The starting design was a 90-residue minibinder that lay with helices 1 and 4 against its target, a bifunctional inhibitor/plant lipid transfer protein/seed storage helical domain-containing protein from Solanoideae. All structures and binding effects described here came from computation, and none was measured.

Target sequence: MAKILLTLFALTLILGQTNGAISCENDIFHLVRPCGAFVLSGDAKPFDECCVGLQSVAKMAAASQSDRKDICECIKYFEAFGFVKYEKAKQLPDLCHFTNFMPIEPNPDCS

Starting binder sequence: SLEEIERATKHARVLKMLEYMAGMLEGEAHKALKKLRRRVKKAIEENPGAPGEEMLEMLKKITEEVKAEYPGVDPPTFEKAVMAMEKLLL

Here is the predicted structure of the unmutated complex.
Amino acid sequence: MAKILLTLFALTLILGQTNGAISCENDIFHLVRPCGAFVLSGDAKPFDECCVGLQSVAKMAAASQSDRKDICECIKYFEAFGFVKYEKAKQLPDLCHFTNFMPIEPNPDCS
Amino acid sequence: SLEEIERATKHARVLKMLEYMAGMLEGEAHKALKKLRRRVKKAIEENPGAPGEEMLEMLKKITEEVKAEYPGVDPPTFEKAVMAMEKLLL
Repeated sequence: MAKILLTLFALTLILGQTNGAISCENDIFHLVRPCGAFVLSGDAKPFDECCVGLQSVAKMAAASQSDRKDICECIKYFEAFGFVKYEKAKQLPDLCHFTNFMPIEPNPDCS
Repeated sequence: SLEEIERATKHARVLKMLEYMAGMLEGEAHKALKKLRRRVKKAIEENPGAPGEEMLEMLKKITEEVKAEYPGVDPPTFEKAVMAMEKLLL
């Protein structure tokens, strides 16, 4: 009983950490970095590559609630650095034609 | 000490912020932010105990020097970097 429970608990921790720890740099940043010119500056429209990347992220978020939460936390992490303009970010769902998957606001609740 | 750990954490966040901004930019803006990060890293390494206000003042001076070296880069790029430095250090 105790050895079985410890083994299941350890396996759950390993799998949970892997699944719950999306790499913002490897999994998300690569997809959204083409949006930089739009959210950092006064550009009127995002590049096509920005929209394609956001559509991919939205598809990931729609496929898995766990991934949606991890994506939200990753973008919240980037927002905390202070270089994203929210008024520009709020335009992206409409401009890039994707279903929004997180609050677009300071310190969003990702639950 | 907790104060030293907190200060080092703020410094690491500034360097990571500049890394992410550089990665979201292309061309001369990318080069400018990479150079800015290198000079900021050196200033932090040379002055690791500087209080946040003193560090910010040093980093603003460095930012103006890099801005002058890259006149083709939109001034808002550097203004955003400084605003983020202020948020993270203070």

On binder helix 1, M17, Y20, M21 and M24 together covered an aromatic patch made of target F29, Y77, F78, F81 and F83. Binder K16 formed a salt bridge with target E25, which also lay near the like charge of binder E19, and the backbone of binder G23 hydrogen-bonded to target R33. In the following loop, L25 rested on target L40. From helix 4, K80 reached target K85, K87 hydrogen-bonded to the backbone of target A80, and L88 leaned on target F81. Each trial changed the working design, meaning the best binder up to that point.

Trial 1 made the change M83->E in helix 4, where the methionine had no lasting contact with the target. Predicted binding was improved, and the change was carried forward. The glutamate found no steady partner either, although binder M21 now touched target L40 and binder E19 was no longer close to target E25. Contacts at the changed position did not explain the gain.

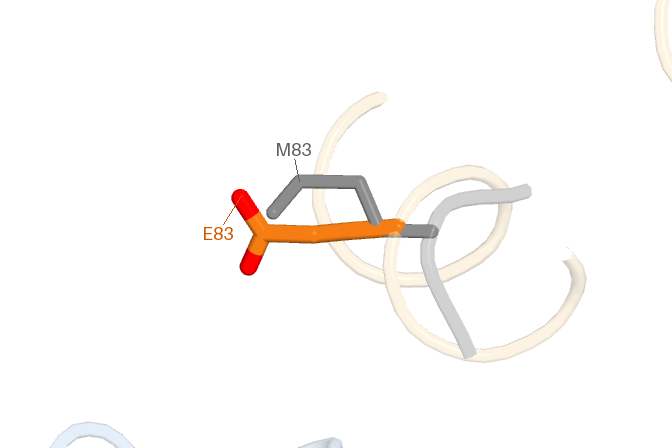
The M83->E change, with the old side chain gray and the new one orange; target residues are blue in close-ups, but none is near enough to appear here. The close-ups each come from a single predicted structure, whose polar contacts are dashed; the text follows the consensus of the predictions, so the two can differ.

Trial 2 tested M17->H, replacing a helix 1 methionine that lay against target F81. The variant was far inferior by the score and was set aside. It could not be placed on the target with confidence. A rigid, polar imidazole was probably a poor substitute for a flexible nonpolar chain beside the target's phenylalanines.

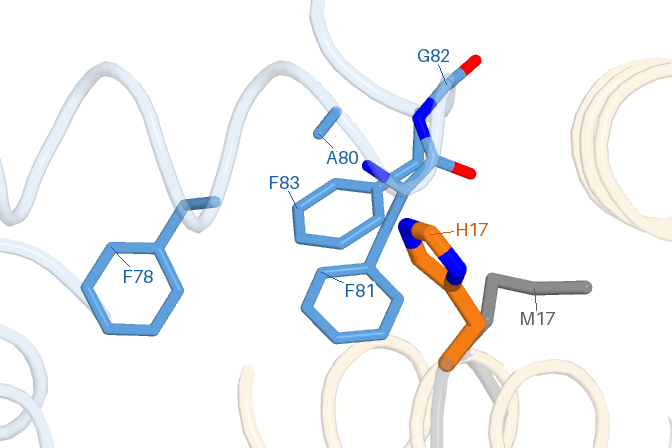
M17->H, laid onto the earlier design's pose, with target F78, A80, F81, G82 and F83.

Trial 3 combined Y20->L + P76->I. The tyrosine had spread across the aromatic patch and hydrogen-bonded to target E25 and Y77, while the proline, in helix 4, had only grazed target L40. The modelled interaction got stronger, and both changes entered the working design. L20 gave up the hydrogen bonds but stayed against target F29, F78, F81 and F83. Binder I76 and D74 both met target S41, and binder M17 reached target F83. Leucine may have fitted the patch better, or isoleucine may have added useful packing; their shares could not be separated.

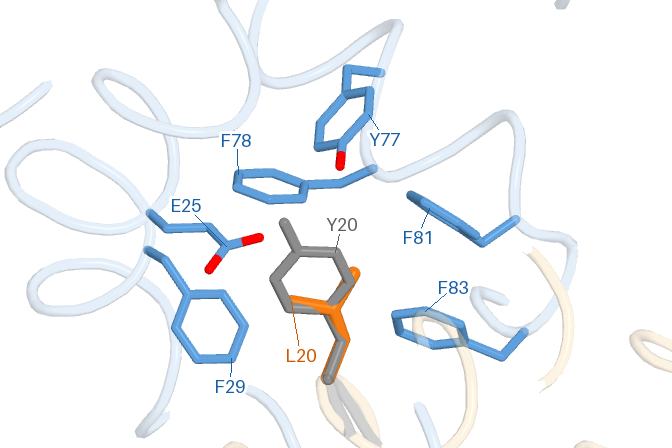
Y20->L among target E25, F29, Y77, F78, F81 and F83.

Trial 4 introduced K16->V + D74->E. The lysine had paired with target E25 and touched target F81. The loop aspartate had contacted target S41 and hydrogen-bonded to the backbone of target G42, close to the like charge of target D43. Predicted binding was greatly reduced, and neither change was kept. No reliable pose emerged. Valine could not supply a salt bridge, and the longer glutamate may have upset the loop's contacts, so either could have contributed.

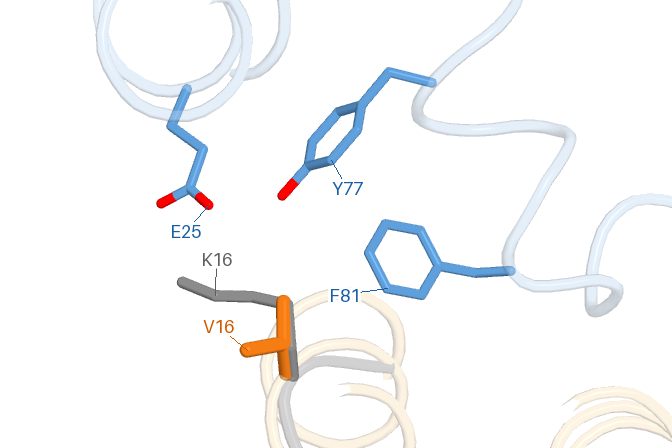
K16->V, laid onto the earlier design's pose, with target E25, Y77 and F81.

In trial 5, R13->P + L20->M altered helix 1, where the arginine had brushed target A80 and F81 and the leucine had sat among the target's phenylalanines. The modelled interaction got much weaker, so the working design stood. The variant's placement was uncertain. Proline lacks the backbone NH needed for helical hydrogen bonding and may have distorted helix 1, though a cost from the methionine could not be excluded.

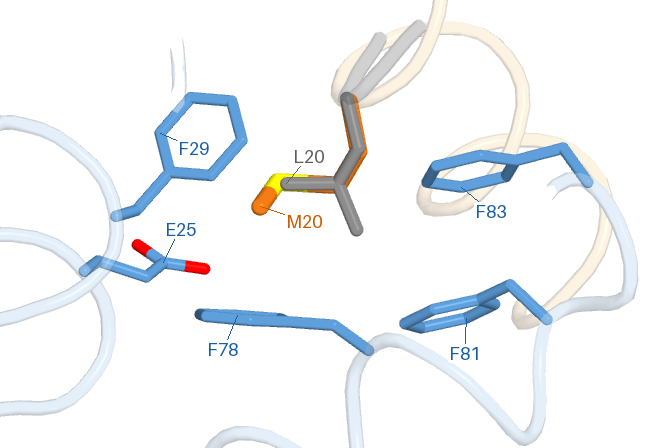
L20->M with target E25, F29, F78, F81 and F83.

Trial 6 paired R13->Y + K87->M. Both old residues had made only glancing contacts, the arginine with target A80 and F81, and the helix 4 lysine with target E79, A80 and G82. By the score this pair was far inferior, and it was dropped. M87 settled against target F81 and G82, and Y13 hardly reached target F81. Meanwhile, binder A84 lost target F83 and binder L88 lost target F81. The new packing may have come at the expense of a better seating of helix 4.

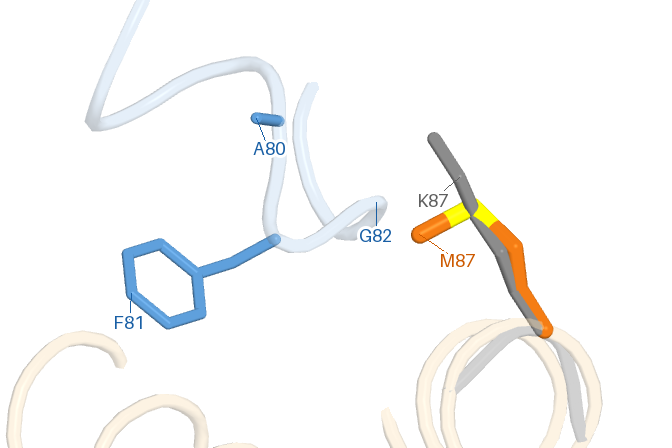
K87->M, with the old binder laid onto the new pose, beside target A80, F81 and G82.

Trial 7 made L20->A + E26->A. The leucine had contacted target F29, F78, F81 and F83, and the glutamate, in the loop after helix 1, had just skimmed target R33. Predicted binding was sharply reduced, and the variant was discarded. There was no dependable pose to inspect. Alanine was probably too small to fill the leucine's space, although the loss of a negative charge near target R33 may also have mattered.

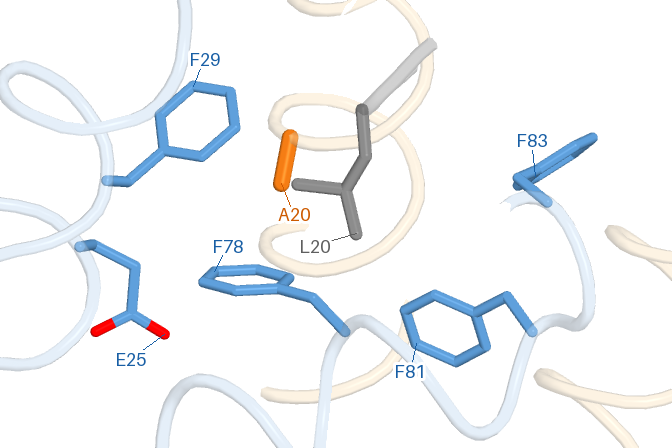
L20->A with target E25, F29, F78, F81 and F83.

Trial 8 tested K16->M alone, at the lysine that bridged to target E25 and lay along target F81. The modelled interaction became much weaker, and lysine stayed. Methionine preserved the contact with target F81 but not the salt bridge, and binder L20 lost touch with target F29. Because a chain of similar length did not suffice, the positive charge appeared to be the important feature.

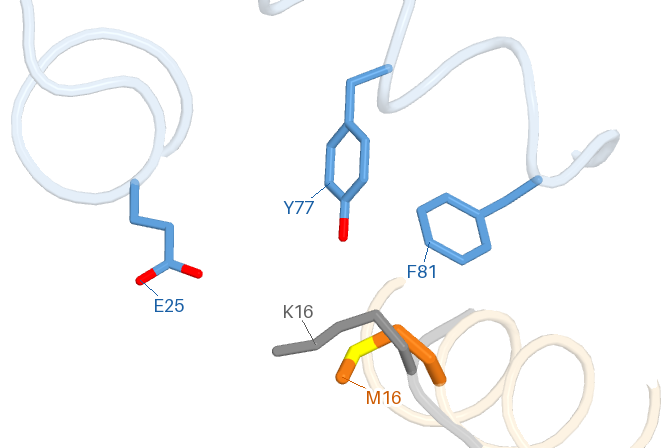
K16->M beside target E25, Y77 and F81.

Trial 9 shortened a loop residue with E26->D, where the glutamate had made only faint contact with target R33. Predicted binding was essentially unchanged, and the working design remained as it was. The aspartate formed a salt bridge with target R33, and binder K80 picked up target L40. An exposed ion pair often barely repays the cost of shedding water, which might explain why the new bridge brought no clear benefit.

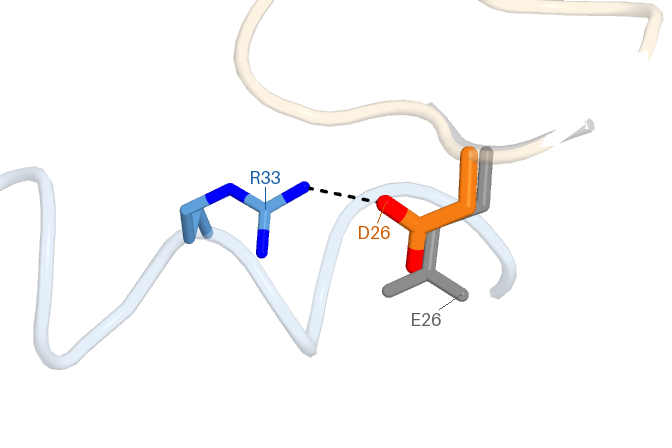
E26->D next to target R33.

Trial 10 applied R13->E + K87->G, at the arginine that skirted target A80 and F81 and the lysine that skirted target E79, A80 and G82. The result was inferior by the score and was not retained. E13 scarcely met target F81, G87 had no steady contact, and binder D74 lost its hydrogen bond to target G42. Glycine may have loosened helix 4, or the loss of positive charge may have been unfavorable near the target's acidic residues.

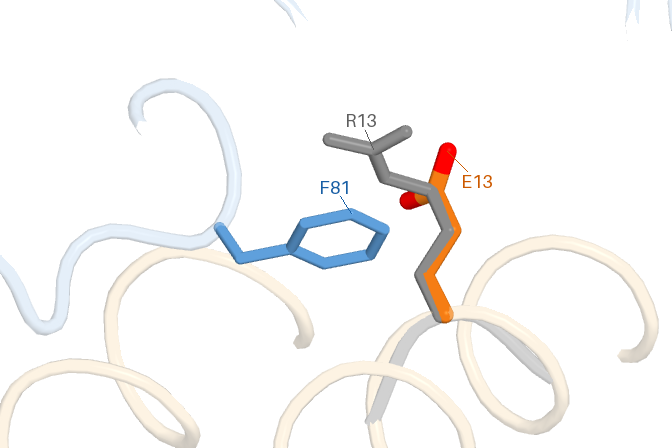
R13->E, with the old binder laid onto the new pose, beside target F81.

Trial 11 brought together E26->D + K80->P. The glutamate had lightly touched target R33, and the helix 4 lysine had rested against target K85. The modelled interaction got stronger, and this variant became the working design. D26 again bridged to target R33, while P80 contacted target L40, F83 and K85. Binder D74 let go of target S41 and G42, and binder T77 lost a hydrogen bond to the backbone of target L40. Since E26->D alone had made little difference, the gain probably depended on the proline, which added nonpolar contact and removed a positive charge beside target K85.

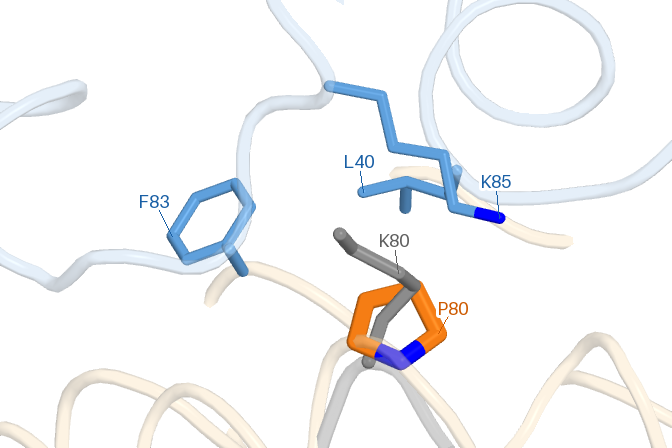
K80->P with target L40, F83 and K85.

Trial 12 enlarged two helix 1 side chains with K16->R + L20->F. The lysine had engaged target E25 and F81, and the leucine the target's cluster of phenylalanines. Predicted binding was reduced, so both changes were left behind. Arginine kept the lysine's contacts, and F20 kept the leucine's while adding target E25 and Y77. The contacts alone did not explain the decline, though the bulkier groups may have fitted less comfortably.

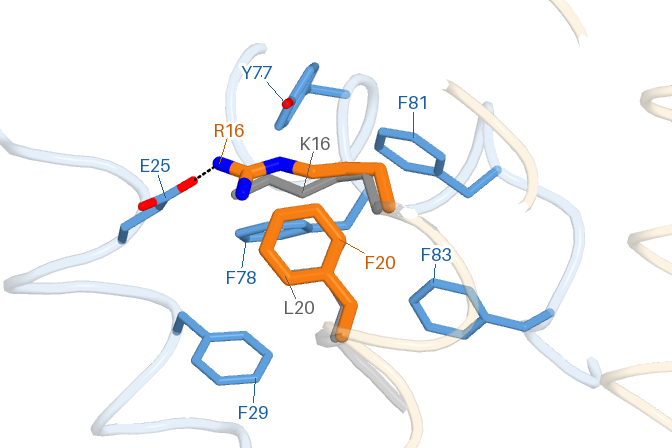
K16->R + L20->F with target E25, F29, Y77, F78, F81 and F83.

Trial 13 made M24->D at the end of helix 1, where methionine had nestled among target F29, R33, G36, L40 and F83. This variant proved far inferior by the score and was not pursued. No trustworthy bound arrangement was found. Despite the nearby target arginine, the site was largely nonpolar, and a short carboxylate would probably have left space unfilled while burying a charge.

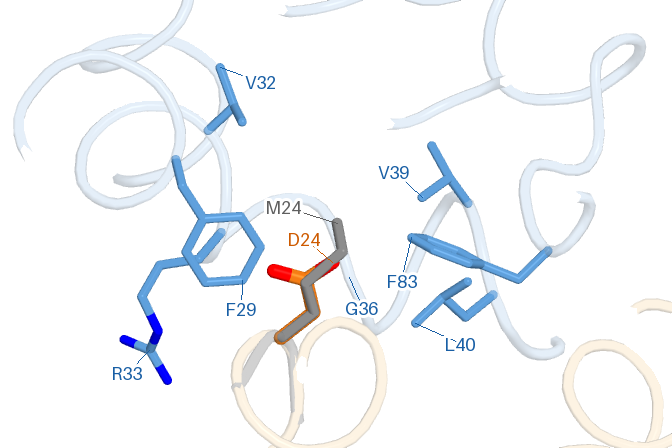
M24->D, laid onto the earlier design's pose, with target F29, V32, R33, G36, V39, L40 and F83.

Trial 14 changed helix 4 with E79->D + L88->F. The glutamate had been in marginal contact with target K85, and the leucine had leaned on target F81. The modelled interaction weakened greatly, and the working design was retained. F88 still met target F81, but D79 had no steady partner, binder P80 lost target K85, and binder A84 lost target F83. The larger ring may have shifted the helix, or aspartate, a poor helix former, may have destabilized it.

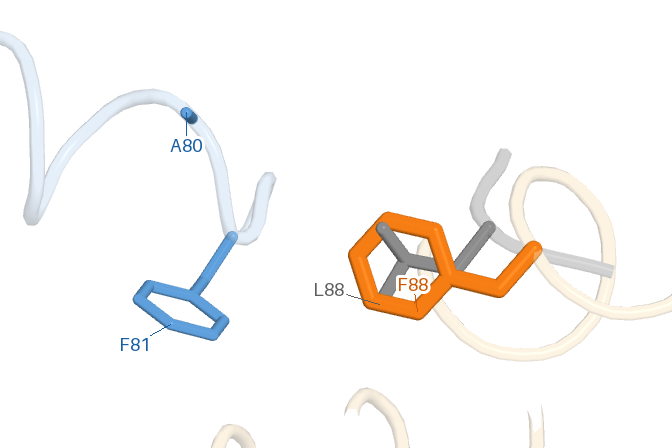
L88->F beside target A80 and F81.

Trial 15 tested M17->Q, at a methionine that by then touched both F81 and F83 of the target. Predicted binding was reduced by a wide margin, and methionine was kept. The variant had no convincing pose. Glutamine resembles methionine in length and flexibility, so this result, together with the histidine in trial 2, suggested that polarity was what the position tolerated poorly.

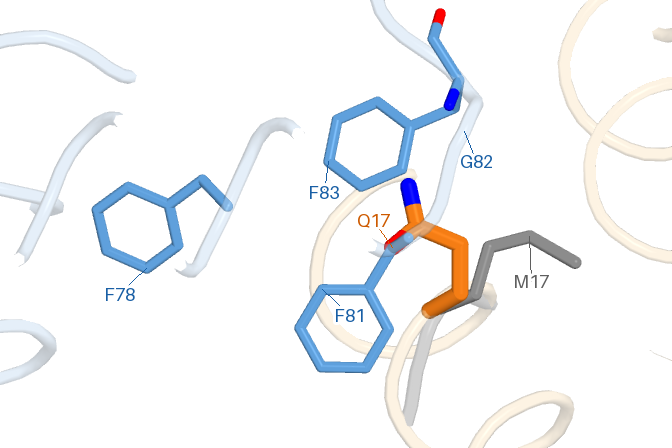
M17->Q, laid onto the earlier design's pose, with target F78, F81, G82 and F83.

Trial 16 made P80->I, replacing the helix 4 proline that lay against target L40, F83 and K85. The variant was superior by the score and became the working design. Isoleucine held the same partners. Binder D74 regained target S41 and its hydrogen bond to target G42, again near target D43, while binder M17 and A84 lost target F83. Isoleucine likely preserved the nonpolar contact while allowing a more regular helix than proline did.

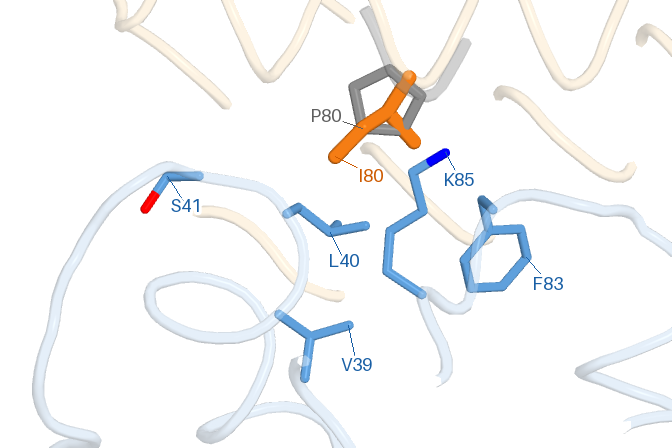
P80->I with target V39, L40, S41, F83 and K85.

Trial 17 combined T77->Y + I80->Q in helix 4. The threonine had hydrogen-bonded to the backbone of target L40, and the isoleucine had contacted target L40, F83 and K85. The modelled interaction got weaker, and neither change was adopted. The new tyrosine lay against target A37, L40 and G42 without that hydrogen bond, and Q80 kept only target K85. Binder M17 regained target F83, but binder M24 lost target L40 and binder D74 lost target S41 and G42. Both the missing hydrogen bonds and the thinner packing at binder position 80 were plausible causes.

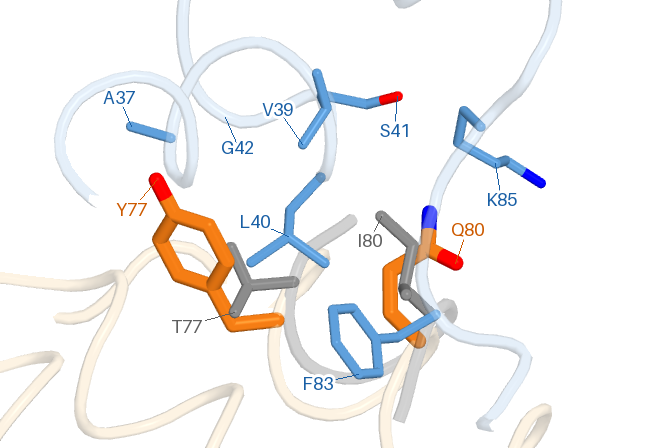
T77->Y + I80->Q with target A37, V39, L40, S41, G42, F83 and K85.

The best design overall was the one from trial 16. It differed from the start by Y20->L + E26->D + P76->I + K80->I + M83->E, was far superior to it by the score, and had a confidently predicted interface.

Final binder sequence: SLEEIERATKHARVLKMLELMAGMLDGEAHKALKKLRRRVKKAIEENPGAPGEEMLEMLKKITEEVKAEYPGVDPITFEIAVEAMEKLLL

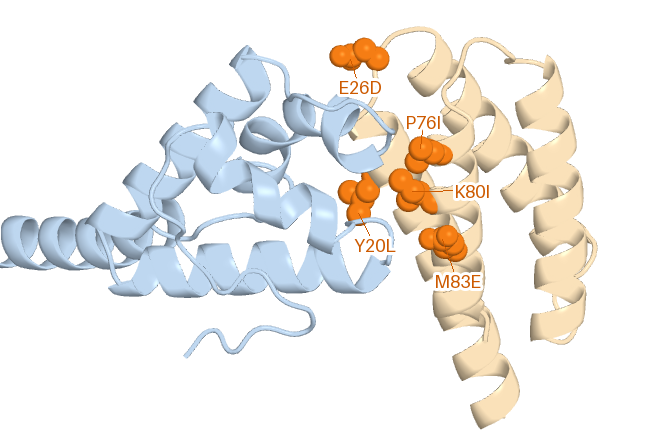
The whole final complex, with the target pale blue, the binder pale orange and the side chains that differ from the start as orange spheres.

Against this target, the predictions favored aliphatic side chains over the target's phenylalanines and L40. Binder M17, L20, M21 and M24 supplied them from helix 1, L25 from the loop, and I80 and L88 from helix 4. Single changes gave the clearest support to methionine at positions 17 and 24 and to isoleucine at 80. The case for L20, and for I76 against target S41, rested on paired changes.

Around that core, the predictions favored a positive charge at binder position 16, facing target E25. The best design also had short polar side chains, D74 and T77, hydrogen-bonded to the target backbone. Its salt bridges from D26 to target R33 and from E83 to target K85 were of less certain value, since the former was neutral alone and the latter was absent when E83 first helped.

The predictions argued most clearly against polar residues at binder positions 17 and 24 and against losing the charge at 16. With less certainty, because the changes came in pairs, they also disfavored a tiny or aromatic side chain at 20, a bulky ring at 77 or 88, glutamine at 80, and proline or glycine at helical positions 13 and 87, respectively.